# Minibinder design against a Verrucomicrobiota response regulator receiver protein

The target is a response regulator receiver protein (modular protein) from Verrucomicrobiota.

Target sequence: MRNRRCQILVAEDDDNDALLLTRAFEKSGLEHSISRVADGQEAVDYLAGMTPFLDRTLFPLPDLLLLDLKMPRMGGFEVLAWLGNRPDLQLLPVVVLSSSSLPEDIAKARELGARDYKVKPVEFADLVRLVQHLHSCYLGPEPEFALPTPSLIGSSDAPSPKFNGG

Starting minibinder: MSERERRERLIREIEAEIRYLERALSDPRYRELFERRNRRFWGDPEAVEKVLRFIERQIEYLKRELERVRRQ

Folding the sequences together gives this model.
Amino acid sequence: MRNRRCQILVAEDDDNDALLLTRAFEKSGLEHSISRVADGQEAVDYLAGMTPFLDRTLFPLPDLLLLDLKMPRMGGFEVLAWLGNRPDLQLLPVVVLSSSSLPEDIAKARELGARDYKVKPVEFADLVRLVQHLHSCYLGPEPEFALPTPSLIGSSDAPSPKFNGG
Amino acid sequence: MSERERRERLIREIEAEIRYLERALSDPRYRELFERRNRRFWGDPEAVEKVLRFIERQIEYLKRELERVRRQ
Repeated sequence: MRNRRCQILVAEDDDNDALLLTRAFEKSGLEHSISRVADGQEAVDYLAGMTPFLDRTLFPLPDLLLLDLKMPRMGGFEVLAWLGNRPDLQLLPVVVLSSSSLPEDIAKARELGARDYKVKPVEFADLVRLVQHLHSCYLGPEPEFALPTPSLIGSSDAPSPKFNGG
Repeated sequence: MSERERRERLIREIEAEIRYLERALSDPRYRELFERRNRRFWGDPEAVEKVLRFIERQIEYLKRELERVRRQ
């Protein structure tokens, strides 16, 4: 009950995929605020606070960006490249959520700064499990120990109880 | 779109980006967000200060670009 409601930005051009993702969060019982943009140009405009996204009460700064790769006007790789040049966004975790499982797409997204890459599941039950995993990694209560290193490729066999208290 | 209209659009875009970055330096909600992200994901005691300095340098760069564009 003391978890802060987190702000999630979803960049997804397919209305059905965006709806399914929202429903997966609802089914999981996780109460987060979800804002959606329908292409990479809108994602950039949102993140930069450009019109019409000037008012951060109405368009809150996100705690997590879920980013599709294939979108009109500006694709996800172009959004990642743009983020690399934004000093105010260097600490924003970005997870690619894409139907592509191609190793070259995964490698390119990570090279461009994506913190993780998840392939869209075929079945809704798997999508619910995925959003529960994303919550655990990015949106839940802060752990007493530092989170695993930037790669979230499967959980480590051994815990990494690094404490970074200064 | 005429050359003048393109130039005026560019000026407005640069001005808007400067305003956004200046807000990120001054509004405590942005600093709180940077600190939360760092604590959770990066754990680097210098990260937020590096971000703030990077924002300052970008504002200085954009102000110089704005003056250059206005003169043309």

All structures and binding effects described here are predicted by computation, and none has been measured.

## F34K and R36E

In the binder's second helix, F34 rests against target D88, while R36 forms a salt bridge with target D63 close to target R4. With both replacements, the candidate is predicted to bind worse than its parent, the best design so far. It has no reliable pose. Lost aromatic packing or a new negative charge facing D63 could be responsible.

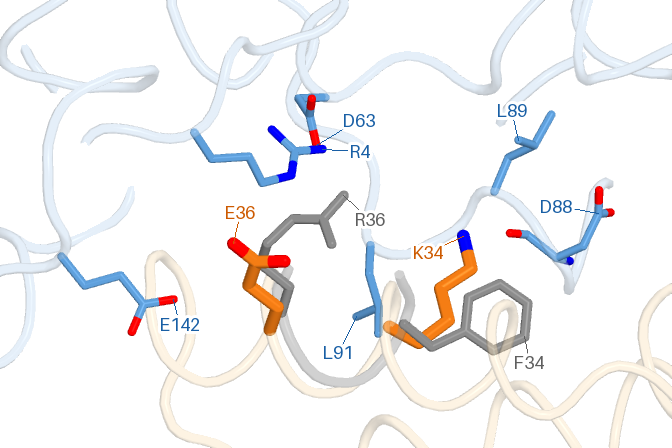
F34K and R36E overlaid on the parent's pose near target R4, D63 and D88, with old side chains gray, new ones orange and target residues blue. The close-ups each come from a single predicted structure, whose polar contacts are dashed; only those that persist from model to model count as bonds in the text.

## R40A

Binder R40, in helix 2, hydrogen-bonds to the backbone of target C137, Y138, G140 and P141 and lies against Y138. Alanine reduces predicted binding. No dependable pose emerges, probably because a methyl group cannot replace arginine's long reach and hydrogen-bond donors.

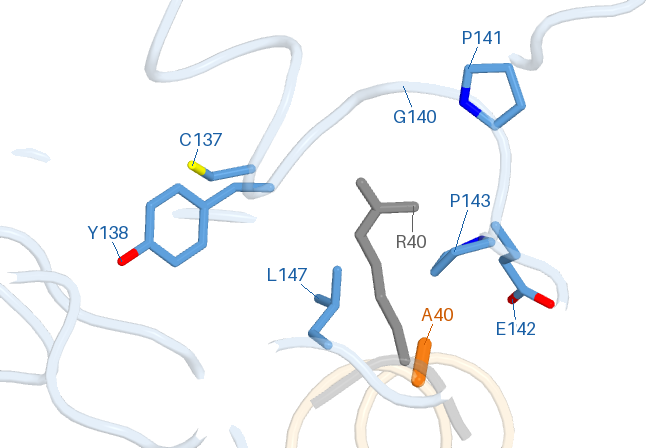
R40A overlaid on the parent's pose beside target C137, Y138, G140 and P141.

## F54N

F54, in the binder's third helix, lies against target P87 and Q90. The asparagine candidate is predicted to bind better and becomes the parent. N54 hydrogen-bonds to Q90, and binder W42 gains contact with target P150. An amide that can pair with glutamine seems to suit this spot better than a purely nonpolar ring.

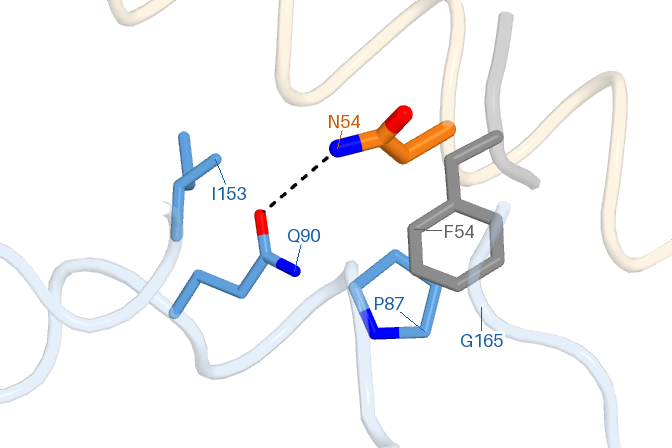
F54N beside target P87 and Q90.

## Y20S

In helix 1, binder Y20 contacts target A48, G49 and R56, with a hydrogen bond to R56. Predicted binding is greatly improved with serine, and the replacement is carried forward.

S20 sits against target A48 and hydrogen-bonds to its backbone and to target R86. Binder L21 now meets R86 too, and binder R23 bonds to the backbone of target L54, despite the like charge of nearby R56. The smaller side chain probably lets the helix settle against the target while still offering a hydroxyl.

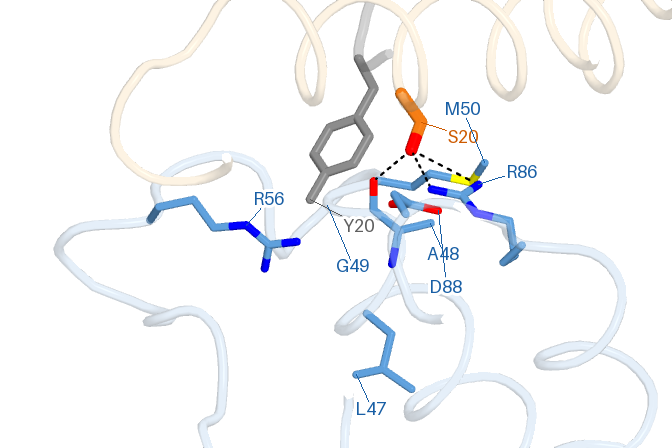
Y20S with target A48, G49, R56 and R86.

## I14L and R37E

Binder I14, in helix 1, has no consistent target contact. Binder R37, in helix 2, hydrogen-bonds to the backbone of target P62 and lies along L91 and L92. This candidate is predicted to bind far worse, and its placement is uncertain. Glutamate is plausibly a poor match for those leucines and the acidic target D63 nearby, though I14L may contribute.

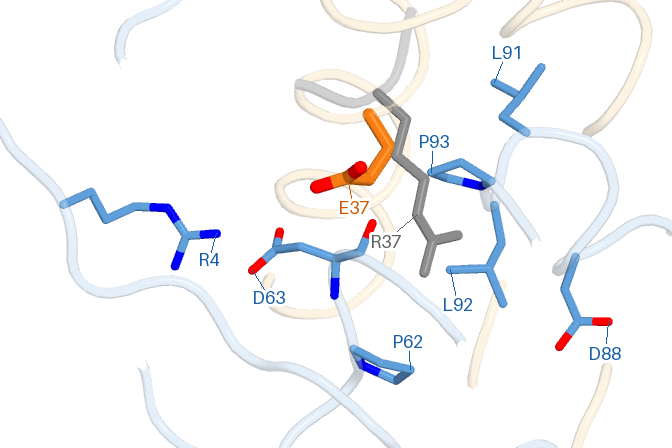
R37E overlaid on the parent's pose near target P62, D63, L91 and L92.

## S20R and R39M

Binder S20 bonds to target A48 and R86, whereas binder R39, in helix 2, only grazes target A146. Together the replacements sharply reduce predicted binding and leave no reliable pose. Arginine would restore bulk at position 20 and bring positive charge near R86, a likely cause that cannot be separated from R39M.

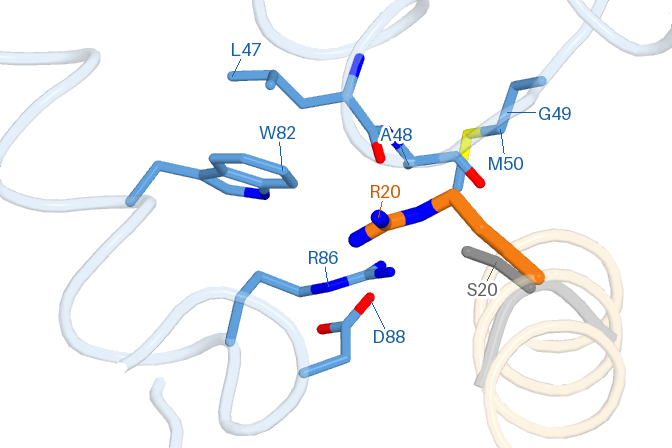
S20R overlaid on the parent's pose near target A48, G49 and R86.

## Y30W

Y30, in the binder's second helix, hydrogen-bonds to target R56 and rests on target L61. With tryptophan, the design is predicted to bind much worse.

W30 keeps L61 and reaches target D88 and L89, but the R56 bond disappears, as does binder R23's bond to target L54. New contacts from binder A16 to target M50 and binder Y61 to target P159 do not compensate. Tyrosine's hydroxyl and narrower ring appear to matter more than extra surface.

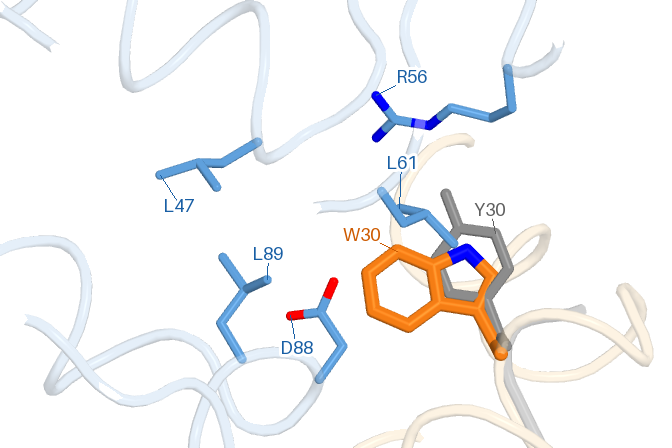
Y30W among target R56, L61, D88 and L89.

## E13T and E17H

Both sites are in binder helix 1, where E13 has no lasting target contact and E17 only brushes target M50 and R86. Predicted binding is strongly reduced.

T13 remains out of contact and H17 hydrogen-bonds to R86, but binder R23 loses its bond to target L54 and binder W42 leaves target L152. Removing negative charge near R86 may hurt, although neither replacement is tested alone.

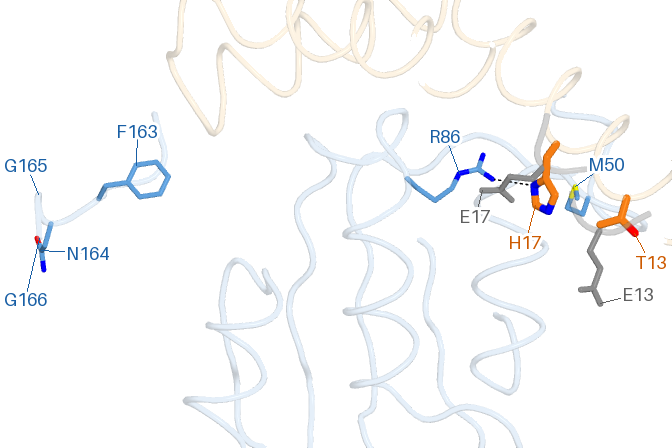
E13T and E17H near target M50 and R86.

## E17R

Here binder E17, with its light contact to target M50 and R86, is replaced alone. The candidate is predicted to bind far worse.

R17 bonds to the backbone of target N85 but puts a positive charge beside R86. Binder A16 gains target M50, while binder R23 loses its bond to target L54 and binder A24 leaves target D88. Together with the histidine candidate, this suggests that an acid at 17 helps even when its direct contact is faint.

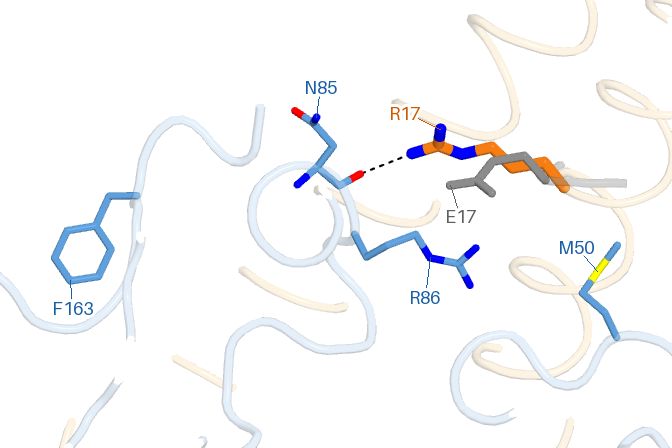
E17R near target M50, N85 and R86.

## E13R

Binder E13, which makes no persistent target contact, becomes arginine. Predicted binding is essentially unchanged, so the parent stays.

R13 forms a salt bridge with target D45 and lies against target M50. Binder A16 also meets M50, while binder E17 and R23 hydrogen-bond to target W82 and the G49 backbone, respectively. The contacts do not explain why these additions bring no gain.

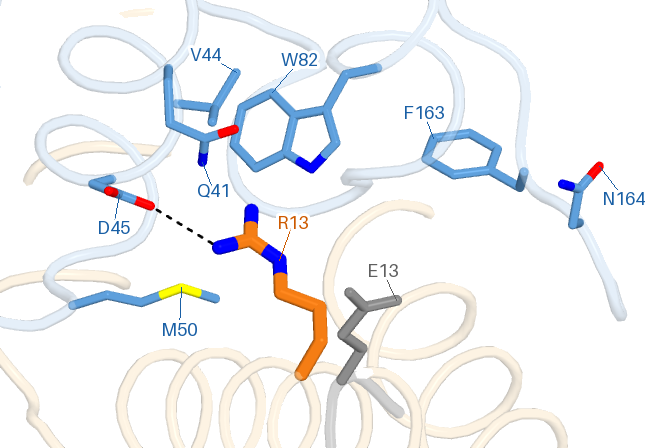
E13R near target D45, M50 and W82.

## F34W and R37L

In helix 2, binder F34 rests on target D88, and binder R37 bonds to the backbone of target P62 while lying along L91 and L92. The pair improves predicted binding, and this candidate becomes the parent.

W34 hydrogen-bonds to the D88 backbone and contacts both D88 and L91. L37 gives up the P62 bond but nestles against target D63, L91, L92 and P93, and binder R29 gains contact with target R56. Fuller burial of the leucine-rich patch and the indole's hydrogen bond are plausible reasons, but the credit cannot be divided.

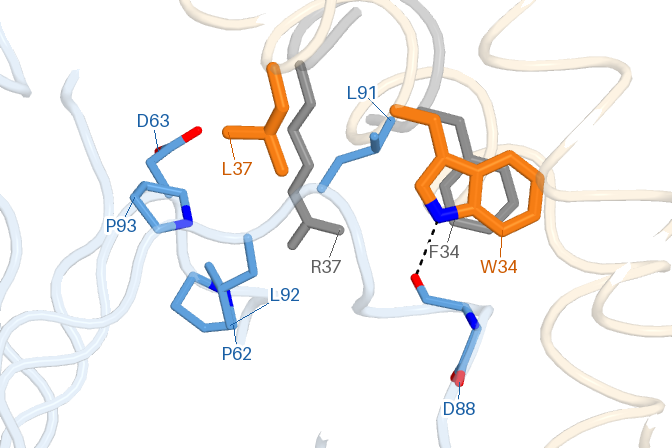
F34W and R37L against target D63, D88, L91, L92 and P93.

## Q58S

Binder Q58, in helix 3, touches target P87. Serine leaves predicted binding about the same and is not retained. S58 still touches P87, suggesting that this contact needs no long side chain. The salt bridge that this parent has between binder E17 and target R86 is lost without evident cost.

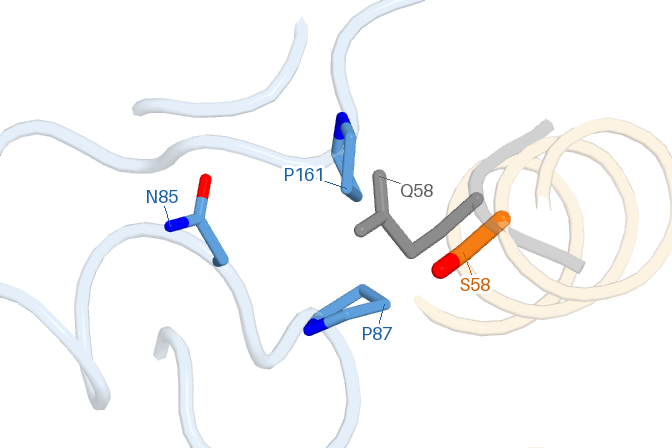
Q58S beside target P87.

## K50R

Binder K50, in helix 3, has no regular partner on the target. The arginine candidate is predicted to bind about as well as the parent, which is kept. R50 only skims target Q90 and I153, so this exchange of like charges probably adds little to the interface.

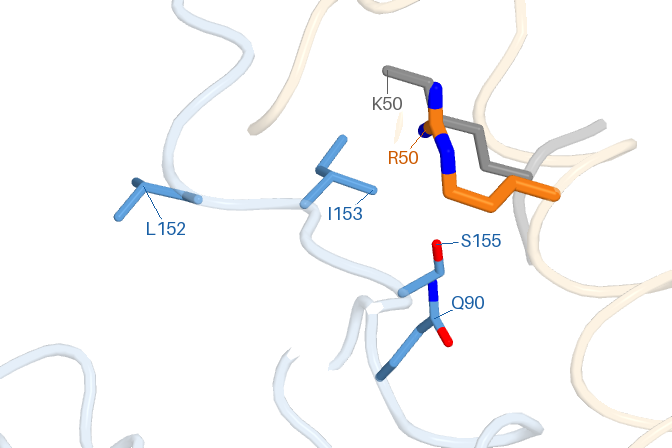
K50R near target Q90 and I153.

## A47V

Binder A47, also in helix 3, makes no sustained target contact. Valine greatly reduces predicted binding. No trustworthy pose is found, and the contacts offer no explanation. A branched side chain might crowd its surroundings or suit the helix less well than alanine.

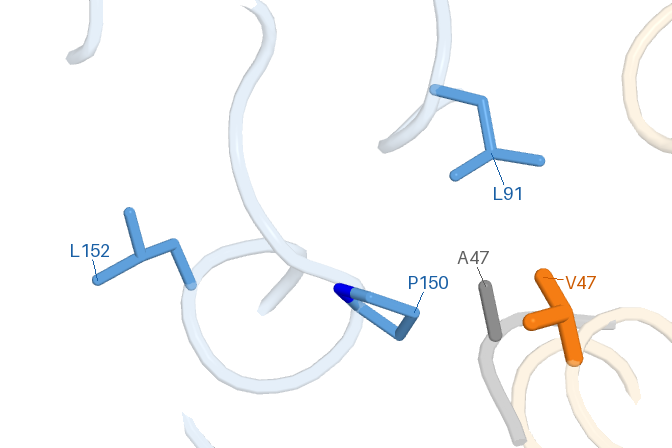
A47V near target L91, P150 and L152.

## R36Q and G43N

Binder R36 forms a salt bridge with target D63 and lies against target R4. G43, in the binder loop after helix 2, grazes target L147, P148 and T149. The candidate is predicted to bind much worse and has no convincing pose. As with R36E, the charge that pairs with D63 is removed, but the loop may also need glycine's backbone freedom.

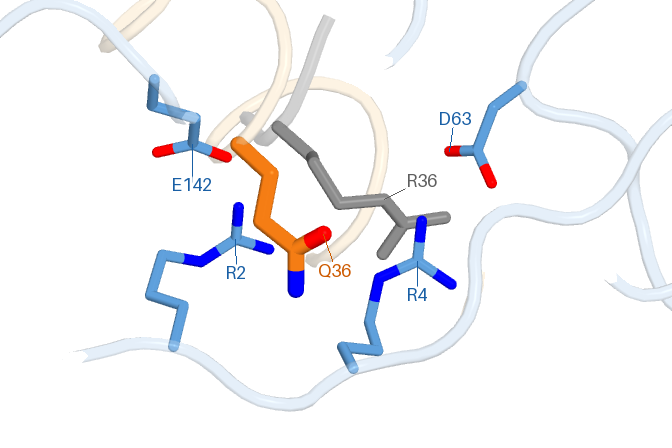
R36Q overlaid on the parent's pose near target R4 and D63.

## V51M

In helix 3, binder V51 fits against target Q90 and L91. With methionine, predicted binding is markedly reduced.

The binder shifts, and M51 contacts target D88 and L91. Binder L37 loses target L92, while binder N54 loses both target P87 and its bond to Q90. The longer side chain apparently does not fit without displacing its neighbors.

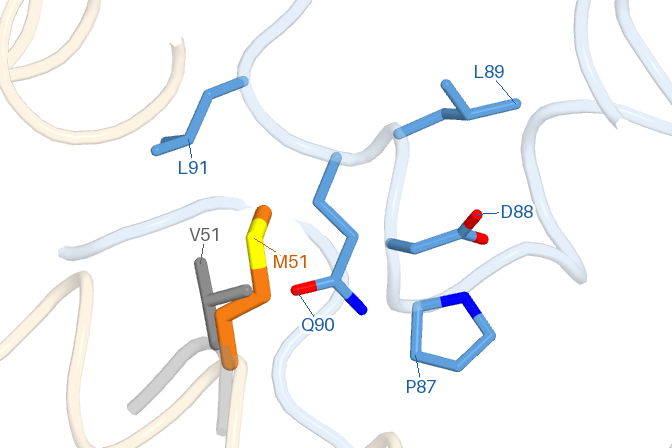
V51M near target D88, Q90 and L91.

## The resulting design

The best design carries Y20S, F34W, R37L and F54N. It is predicted to bind far better than the starting minibinder, and its modelled interface is confident.

Final sequence: MSERERRERLIREIEAEIRSLERALSDPRYRELWERLNRRFWGDPEAVEKVLRNIERQIEYLKRELERVRRQ

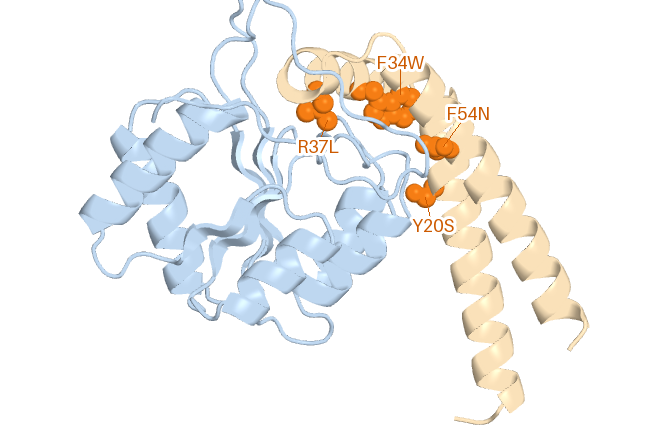
The final complex, with the target pale blue, the binder pale orange and side chains that differ from the start as orange spheres.

## What this target wants

The predictions favor close packing over the target loop from P87 to P93. Binder W34 and L37, favored as a pair, cover it together with F41, W42, V51 and I55, although F41, W42 and I55 are never varied. Position 51 suits a compact hydrophobic residue, and position 54 an amide that can bond to target Q90.

Around that patch, the favored binder residues are a small hydroxyl-bearing side chain at 20 for target A48 and R86, an acid at 17 near R86, tyrosine at 30 for target R56 and L61, and arginine at 40 for the target backbone around G140 and P141. Arginine at 36, facing target D63, also looks useful, though it is only replaced in combination.

The predictions argue against extra bulk at binder positions 20, 30, 47 and 51, positive charge near target R86 and, less certainly, acids at binder positions 36 and 37. Binder positions 13, 50 and 58 tolerate the single replacements tried, without gain. Added contacts alone do not guarantee better predicted binding, especially when they displace existing ones.